Biochemist: Which surface does the binder cover? The target is FabZ, a 3-hydroxyacyl-[acyl-carrier-protein] dehydratase from Streptomyces, and we start from an 86-residue minibinder.

Target sequence: MSAASPLGDLELIRTGPKGAVGAFNAPEDGPVMAGHYPGFPVLPGVFLIEAADRTVRQWAKDSPAEPSGEVELVAMDRCRFHRPVFPGDRVRADVTVADNAAGLLFKAAIATNRGKVADIRLRYRVRDGRDQEEGTS

Starting binder sequence: GDVYYDLRVKVVEEGGKRVLVLEVDDPGLPPPDPDDPDNLPEPLVRVEIVQDEDDPNIFRLRFIPYDAKTRKPLEEYSIEFTFRVD

Structure prediction before any mutation:
């Protein structure tokens, strides 16, 4: 059960076997921007994690190489923020598979037209639609 | 430098039980004030972690933004991440 995101709808710019690029628009105003912070409105960084996660999940649904179409979040290995996002900025989340040997690790490069905003690393597990339960433990 | 805060979320074991833990070096604060970088404002995002009542391997992490002036939580703008750990 999710509340409404201030970033609105995902626009899928590109998707491929190694990842995807999603775009979002930071709100021009509203209580999240105004309250964070009065006189200096910026988008709280946690919503950039949401942008990355939504882009990864869209990749999983669209990828012909990912049979389950679903991923489950295991950890946020790193969410490092370099620069604020201002009202009305267009936010791009470029997510790529960094390591799939030990699970599904995605690196997300978050940027606006002002430059690099964040480096986010999200770890998922893939739900295999053909998972065998016999003999597994 | 060029990093103004960092966070991580992972599962650890404490006293024989698994717990989802969030670690923050600068918990969602604005960029440092260039005129007074040593006097940063209080954190503006509340964090809630709840373990699922039916499945102990499921945790829900909520971030709740709040208005810095009124200190009122903005519950309708909260976001939630569901973690499955084994």
């Amino acid at each position: 059960m999710s509340a409404a995101s201030p970033l609105g709808d995902l626009e899928l710019i590109r998707t491929g076997p190694k990842g995807a690029v999603g775009a979002f628009n930071a709100p021009e105003d509203g209580p999240v921007m105004a309250g964070h912070y009065p006189g200096f409105p910026v988008l709280p960084g946690v919503f950039l994690i949401e942008a990355a996660d939504r882009t990864v999940r869209q990749w999983a649904k669209d990828s012909p190489a990912e049979p389950s179409g679903e991923v489950e979040l295991v950890a946020m290995d790193r969410c490092r923020f370099h620069r604020p996002v201002f009202p009305g900025d267009r936010v791009r989340a470029d997510v790529t598979v960094a390591d799939n040997a030990a699970g599904l690790l995605f690196k997300a490069a978050i940027a606006t037209n002002r430059g690099k905003v964040a480096d986010i690393r999200l770890r998922y597990r893939v739900r295999d639609g053909r998972d065998q339960e016999e003999g597994t433990s | 430098g060029d990093v103004y805060y960092d966070l991580r979320v992972k599962v650890v074991e404490e006293g024989g039980k698994r717990v989802l833990v969030l670690e923050v070096d600068d918990p969602g604060l604005p960029p440092p004030d260039p005129d007074d970088p040593d006097n940063l404002p209080e954190p503006l995002v509340r964090v809630e972690i709840v373990q699922d009542e039916d499945d102990p391997n499921i945790f829900r992490l909520r971030f709740i933004p709040y208005d810095a002036k009124t200190r009122k939580p903005l519950e309708e703008y909260s976001i939630e991440f569901t973690f499955r750990v084994d």

Structural biologist: It covers the target strand around Met76 to Phe81, the helix carrying Val46 to Asp53, and the loop around His36 and Tyr37. The binder's first strand pairs with that target strand, while its fifth lays side chains against the helix. Every structure and effect here is a prediction, with no binding measurements behind it.

Biochemist: What does Phe63Trp do in the binder's fourth strand?

Structural biologist: It brings a large predicted loss. Either ring touches target Val46, but with tryptophan, binder Pro65, Asp67 and Phe81 lose target Phe47, Gly35 and Asp53, respectively. The bulkier ring probably pushes its neighbours out of place.

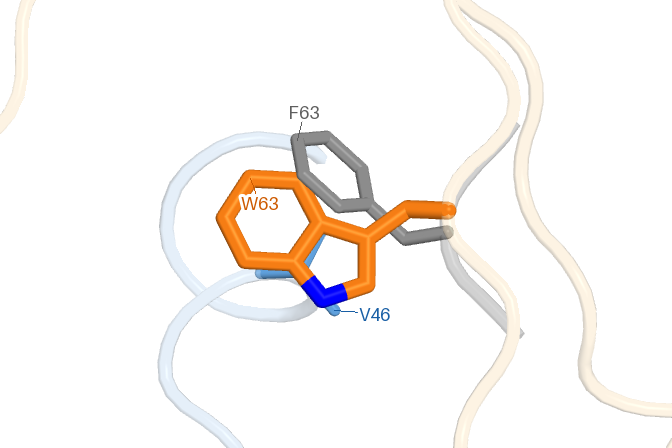
Phe63Trp beside target Val46, with the old side chain gray, the new one orange and target residues blue. Only one of the repeated predictions is pictured each time, with dashes for its possible hydrogen bonds; the description keeps to bonds found in a majority of the models.

Biochemist: And Ala68Ile, in a binder loop?

Structural biologist: The predicted effect is neutral, so we keep the starting design. The backbone hydrogen bond to target Gly35 remains, and isoleucine adds contact with target Tyr37 and Pro38. Touching more surface does not necessarily help.

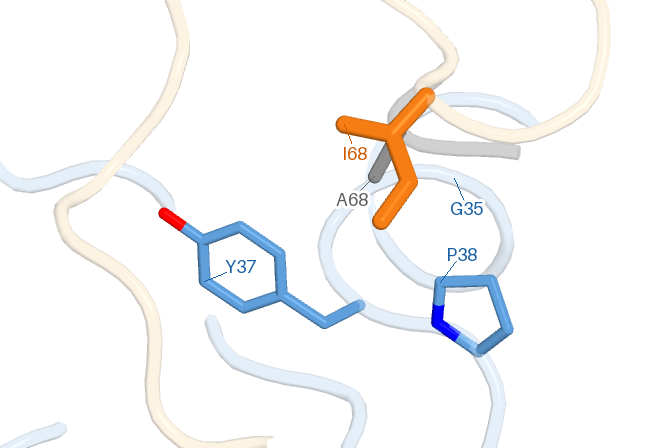
Ala68Ile with target Gly35, Tyr37 and Pro38.

Biochemist: What about Asp6Pro + Leu29Gln + Asp67Leu + Phe81Met?

Structural biologist: This design is expected to be a much weaker binder, and it cannot be placed reliably on the target. Binder Asp6 had a salt bridge to target Arg80, and binder Phe81 lay against target Ile49, Glu50, Asp53, Leu73 and Met76. The loop residues Leu29 and Asp67 were near target Tyr37 and Gly35. Proline suits strands poorly and methionine lacks a flat ring, but neither can be singled out.

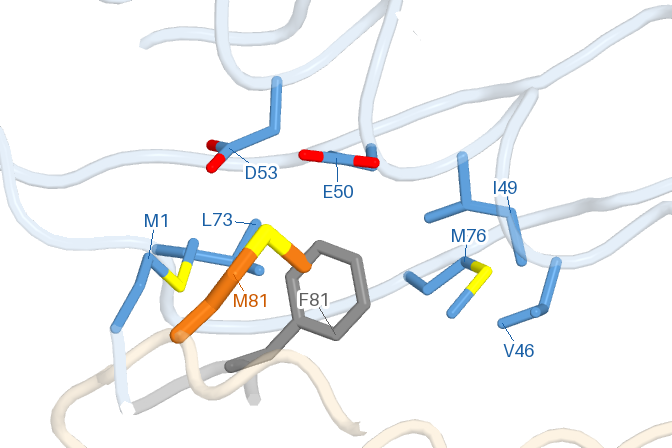
Phe81Met with target Met1, Val46, Ile49, Glu50, Asp53, Leu73 and Met76.

Biochemist: How does Tyr66His + Arg84Tyr fare?

Structural biologist: Little change is predicted, and neither is kept. Binder loop position 66 only grazed target Gly35 and now has no lasting contact. In the fifth strand, Tyr84 gives up the salt bridge to target Glu72, but still touches it and retains the backbone hydrogen bond to target Leu73. That salt bridge seems dispensable.

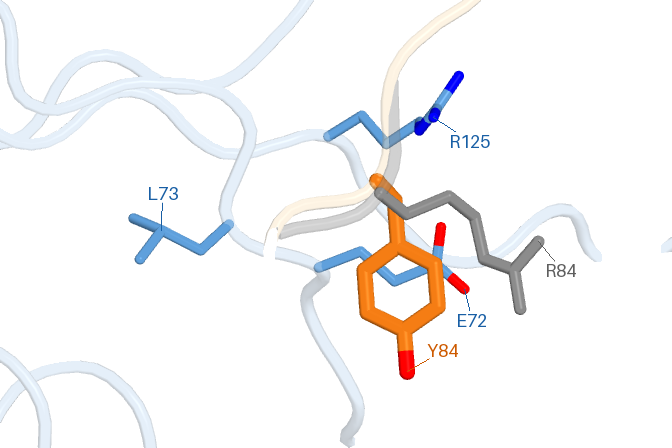
Arg84Tyr with target Glu72, Leu73 and Arg125.

Biochemist: And Leu7Glu + Pro30Arg + Phe81Met + Asp86Leu?

Structural biologist: The predicted effect is strongly negative, with no trustworthy model of the complex. Binder Leu7 sat against target Ile49 and Cys79, a nonpolar spot where a charge is probably costly. The binder also loses its Phe81 ring and the salt bridge from Asp86 to target Arg125, while Pro30 had no regular contact. Several causes are plausible.

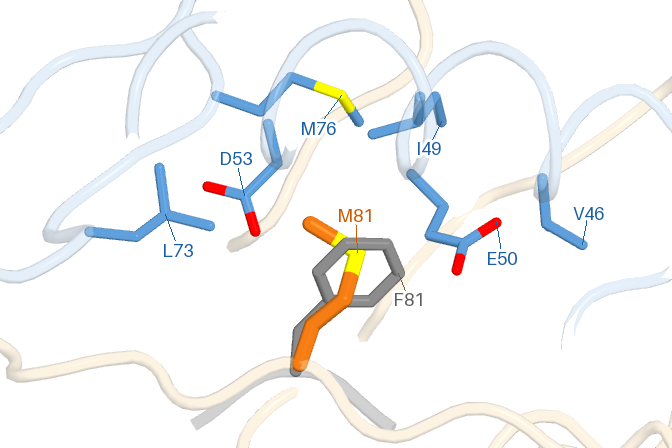
Phe81Met with target Val46, Ile49, Glu50, Asp53, Leu73 and Met76.

Biochemist: What happens with Tyr4Val + Val9Ile in the first strand?

Structural biologist: A large predicted loss, and the binding position becomes uncertain. Binder Tyr4 touched target Phe81 and His82, Val9 touched target Met76, and both made backbone hydrogen bonds to the target strand. Valine may be too short at position 4, or isoleucine too bulky at 9; this design cannot separate them.

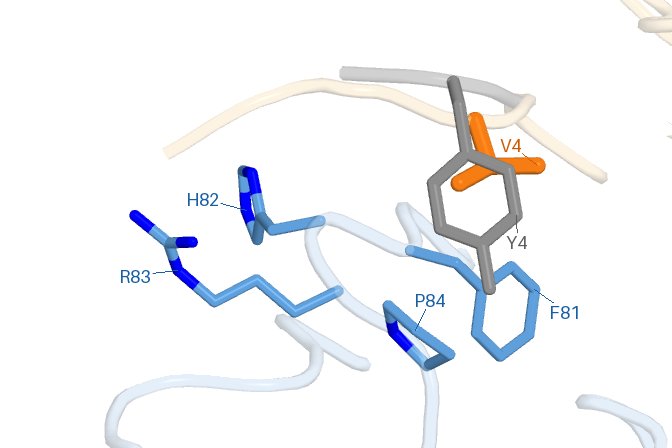
Tyr4Val with target Phe81, His82, Arg83 and Pro84.

Biochemist: What about Asp6Glu + Asp67Asn?

Structural biologist: That is expected to be a stronger binder, and it becomes the best design so far. Binder Glu6 keeps the salt bridge to target Arg80 and also reaches target Arg78, so a longer acid seems to suit this positive patch. Binder Asn67 touches target Gly35 as aspartate did, without the charge. Either mutation could be responsible.

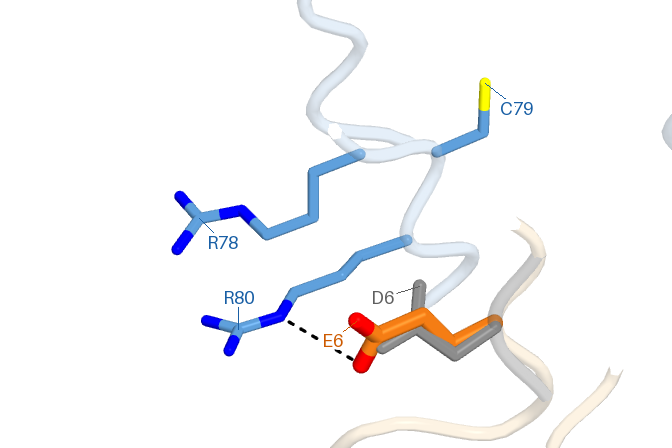
Asp6Glu with target Arg78, Cys79 and Arg80.

Biochemist: What does Ala68Ile do on that background?

Structural biologist: It makes essentially no predicted difference, so alanine stays. Here binder Ala68 already touches target Tyr37 and hydrogen-bonds to Gly35. Isoleucine adds target Pro38, but the backbone bond, available to either residue, may be what counts.

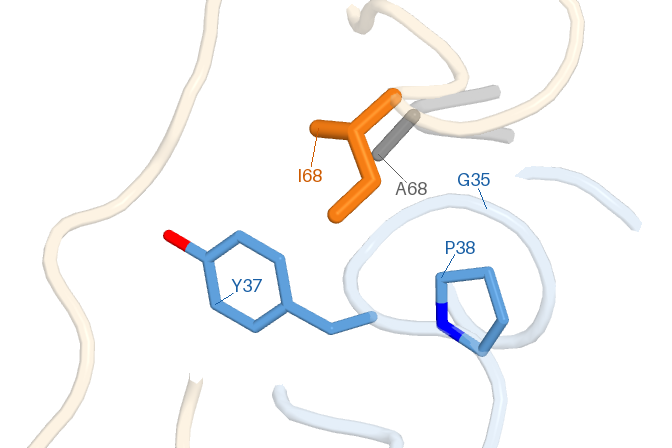
Ala68Ile with target Gly35, Tyr37 and Pro38.

Biochemist: And Gly1Met + Tyr4Leu + Glu53Pro + Ile79Leu?

Structural biologist: Together they give a predicted gain, and all are carried forward. Binder Met1 reaches target His82, where glycine had no lasting contact. Leu4 keeps the backbone bond and the His82 contact, and now also rests against target Phe81 and Arg83. Binder Leu79 meets target Val46, Phe47 and Glu50 just as isoleucine did, and loop position 53 stays off the interface. Closer packing around the start of the chain may explain it, though no mutation is isolated.

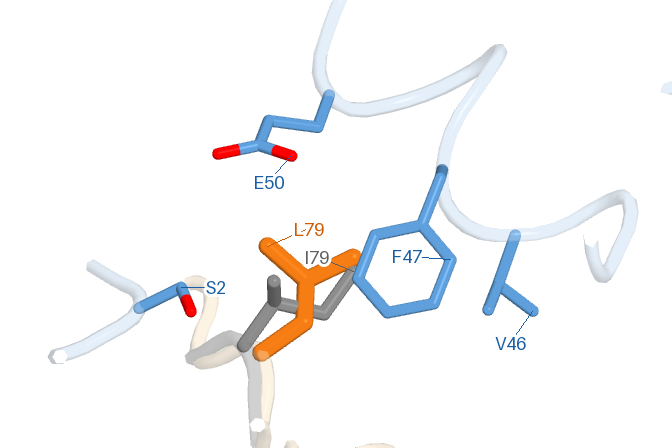
Ile79Leu with target Ser2, Val46, Phe47 and Glu50.

Biochemist: How about Leu44Gly, in a binder loop?

Structural biologist: The predicted effect is positive, making this the best design so far. Leucine lay against target His36 and Tyr37, with a backbone hydrogen bond to His36; glycine hardly reaches either. Instead, binder Leu40 meets Tyr37, the Pro41 backbone hydrogen-bonds to it, and Val45 gains target Pro44. Removing the side chain probably gives the loop room or flexibility to settle against the target.

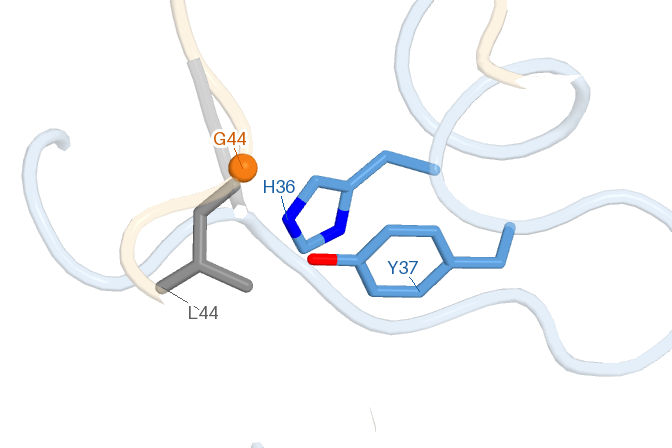
Leu44Gly with target His36 and Tyr37.

Biochemist: What follows from Gly44Ile + Tyr77Val + Phe83Glu + Arg84Tyr?

Structural biologist: A much weaker binder is expected, with no dependable placement. Binder Phe83 covered target Leu73, Val74, Ala75 and Met76, a nonpolar stretch ill suited to glutamate. Binder Tyr77 loses the ring that met target Ala4, Pro31 and Val32, and bulk returns to position 44. Arg84Tyr was tolerated earlier, so the others are likelier causes.

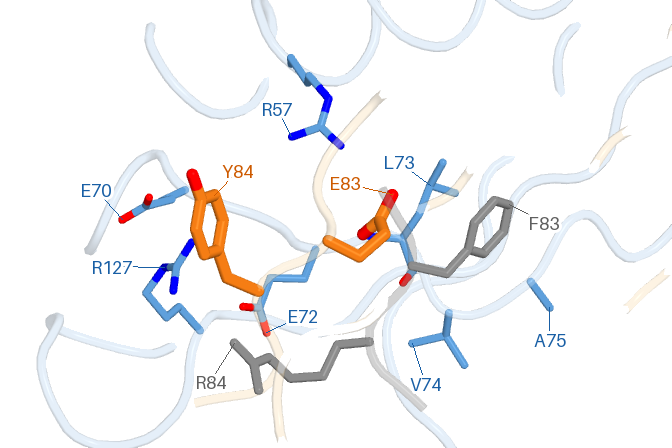
Arg84Tyr and Phe83Glu, laid onto the earlier design's pose, with target Arg57, Glu70, Glu72, Leu73, Val74, Ala75 and Arg127.

Biochemist: And Tyr5Ala, in the first strand?

Structural biologist: That is a predicted loss. Alanine keeps the backbone hydrogen bond to target Phe81 but no longer packs against it. Binder Leu7 also loses target Ile49 and Phe81, and the bond from binder Pro41 to target Tyr37 disappears. The tyrosine ring seems to support its neighbour's packing as well as its own.

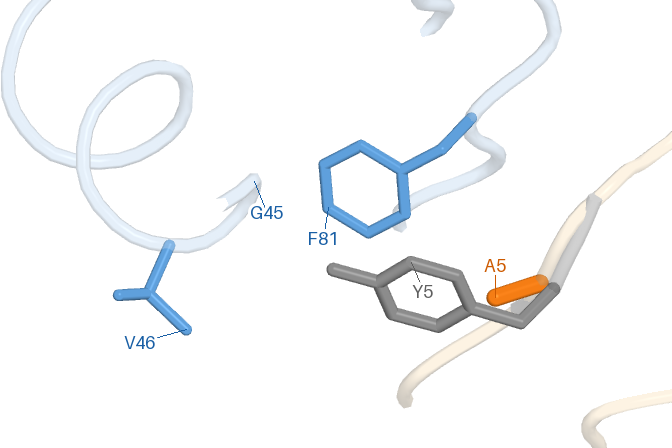
Tyr5Ala with target Gly45, Val46 and Phe81.

Biochemist: What about Asp2Pro, near the binder's amino terminus?

Structural biologist: The prediction is about level, and aspartate stays. Both residues hydrogen-bond to target His82 through the backbone, so the side chain seems to matter little. The bond from binder Pro41 to target Tyr37 is lost here too, suggesting it contributes little by itself.

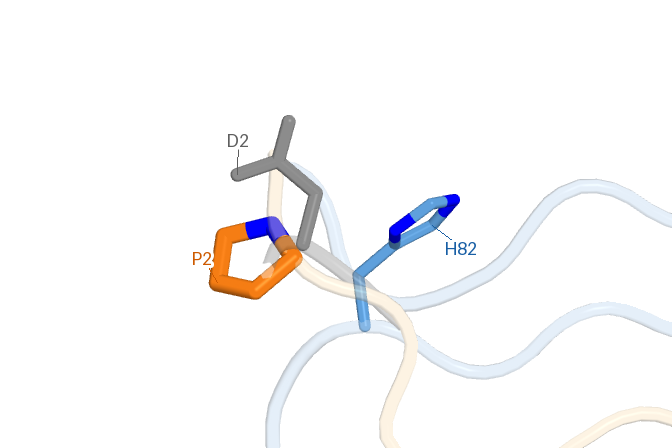
Asp2Pro with target His82.

Biochemist: How does Val3Ala + Lys69Glu + Leu79His + Phe83Asn do?

Structural biologist: The predicted effect is strongly negative, and the binder shifts on the target. Binder His79 hydrogen-bonds to target Glu50 but loses Val46. Binder Asn83 bonds to the backbone of target Met76 but loses Leu73 and Val74. Binder Ala3 only brushes target Arg80, which valine lay against, and position 69 stays marginal beside target Pro38. The new hydrogen bonds apparently cannot repay the lost nonpolar packing.

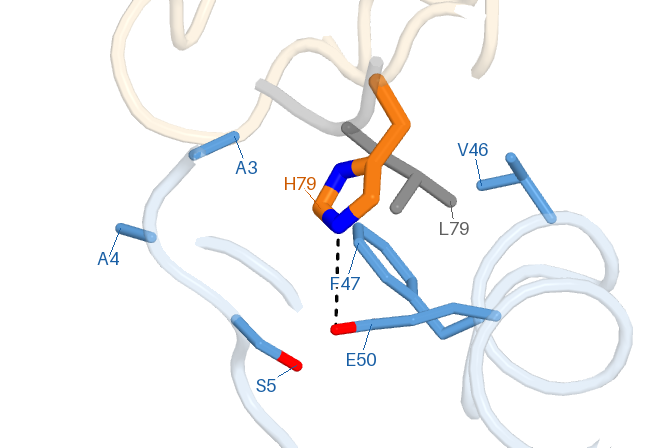
Leu79His with target Ala3, Ala4, Ser5, Val46, Phe47 and Glu50.

Biochemist: And Val9Phe + Asp35Trp + Pro65Leu + Phe81Lys?

Structural biologist: A large loss is predicted, and no credible complex emerges. Lysine at binder position 81 might seem to suit target Glu50 and Asp53, but the phenylalanine also covered Ile49, Leu73 and Met76. Binder Phe9 may crowd target Met76, and Leu65 replaces a proline that touched target Val32 and Phe47. Binder Asp35 had no stable contact. The blame cannot be divided.

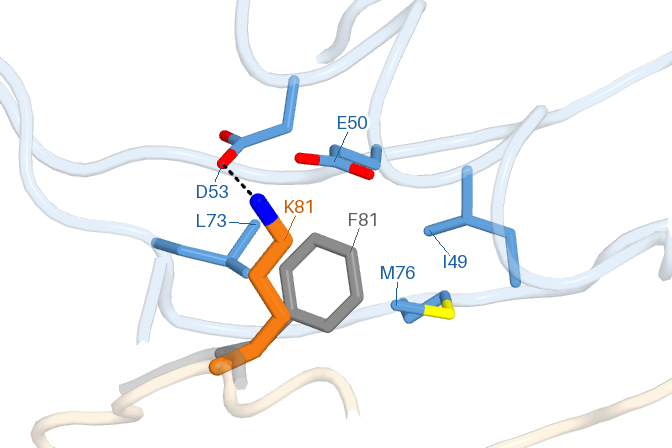
Phe81Lys with target Ile49, Glu50, Asp53, Leu73 and Met76.

Biochemist: What about Asp35Pro + Leu40Phe + Tyr66Arg + Phe81Asp?

Structural biologist: It is expected to be a far weaker binder, again without a reliable position. Aspartate at binder position 81 would remove the ring and put negative charge near target Glu50 and Asp53. That is a plausible cause, but binder Leu40, which touched target Tyr37, changes too, as do the peripheral loop residues Asp35 and Tyr66.

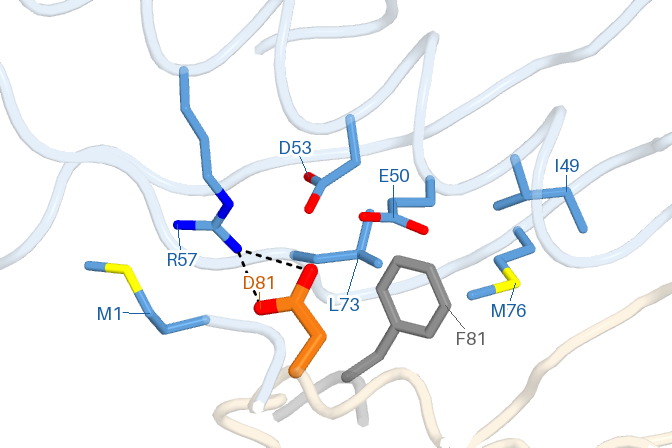
Phe81Asp with target Met1, Ile49, Glu50, Asp53, Arg57, Leu73 and Met76.

Biochemist: Which design is best overall?

Structural biologist: The one carrying Gly1Met + Tyr4Leu + Asp6Glu + Leu44Gly + Glu53Pro + Asp67Asn + Ile79Leu. It is expected to be a much stronger binder than the starting design, and its interface is predicted with confidence.

Final binder sequence: MDVLYELRVKVVEEGGKRVLVLEVDDPGLPPPDPDDPDNLPEPGVRVEIVQDPDDPNIFRLRFIPYNAKTRKPLEEYSLEFTFRVD

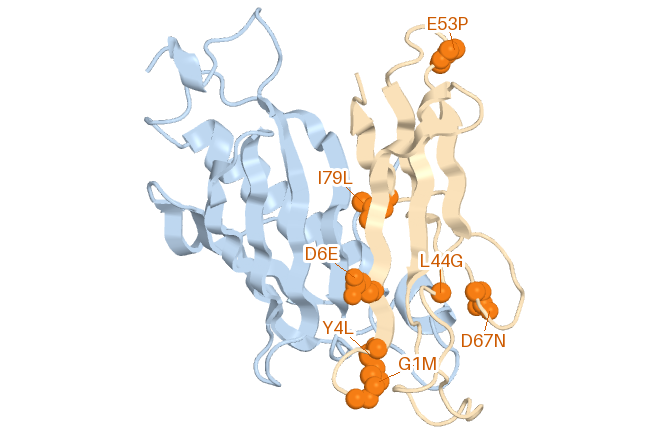
The whole final complex, with the target pale blue, the binder pale orange and side chains that differ from the start as orange spheres.

Biochemist: So what does this target want from a binder?

Structural biologist: The predictions favor a first strand paired with target Met76, Cys79 and Phe81, carrying leucine at binder positions 4 and 7, a tyrosine ring at 5 and valine at 9. Glutamate at 6 suits target Arg78 and Arg80. In the fifth strand, they favor nonpolar Leu79, Phe81 and Phe83 against the target helix and the stretch from Leu73 to Met76. Most of these preferences are inferred from combined mutations.

Single mutations give firmer guidance: keep binder Tyr5, choose phenylalanine over tryptophan at 63, and use glycine at 44 beside target His36 and Tyr37. Binder positions 2 and 68, which hydrogen-bond through the backbone, appear more forgiving. The predictions argue against crowding target Val46 and against trading the binder's nonpolar contacts for polar or charged ones, even where a hydrogen-bond partner is close by.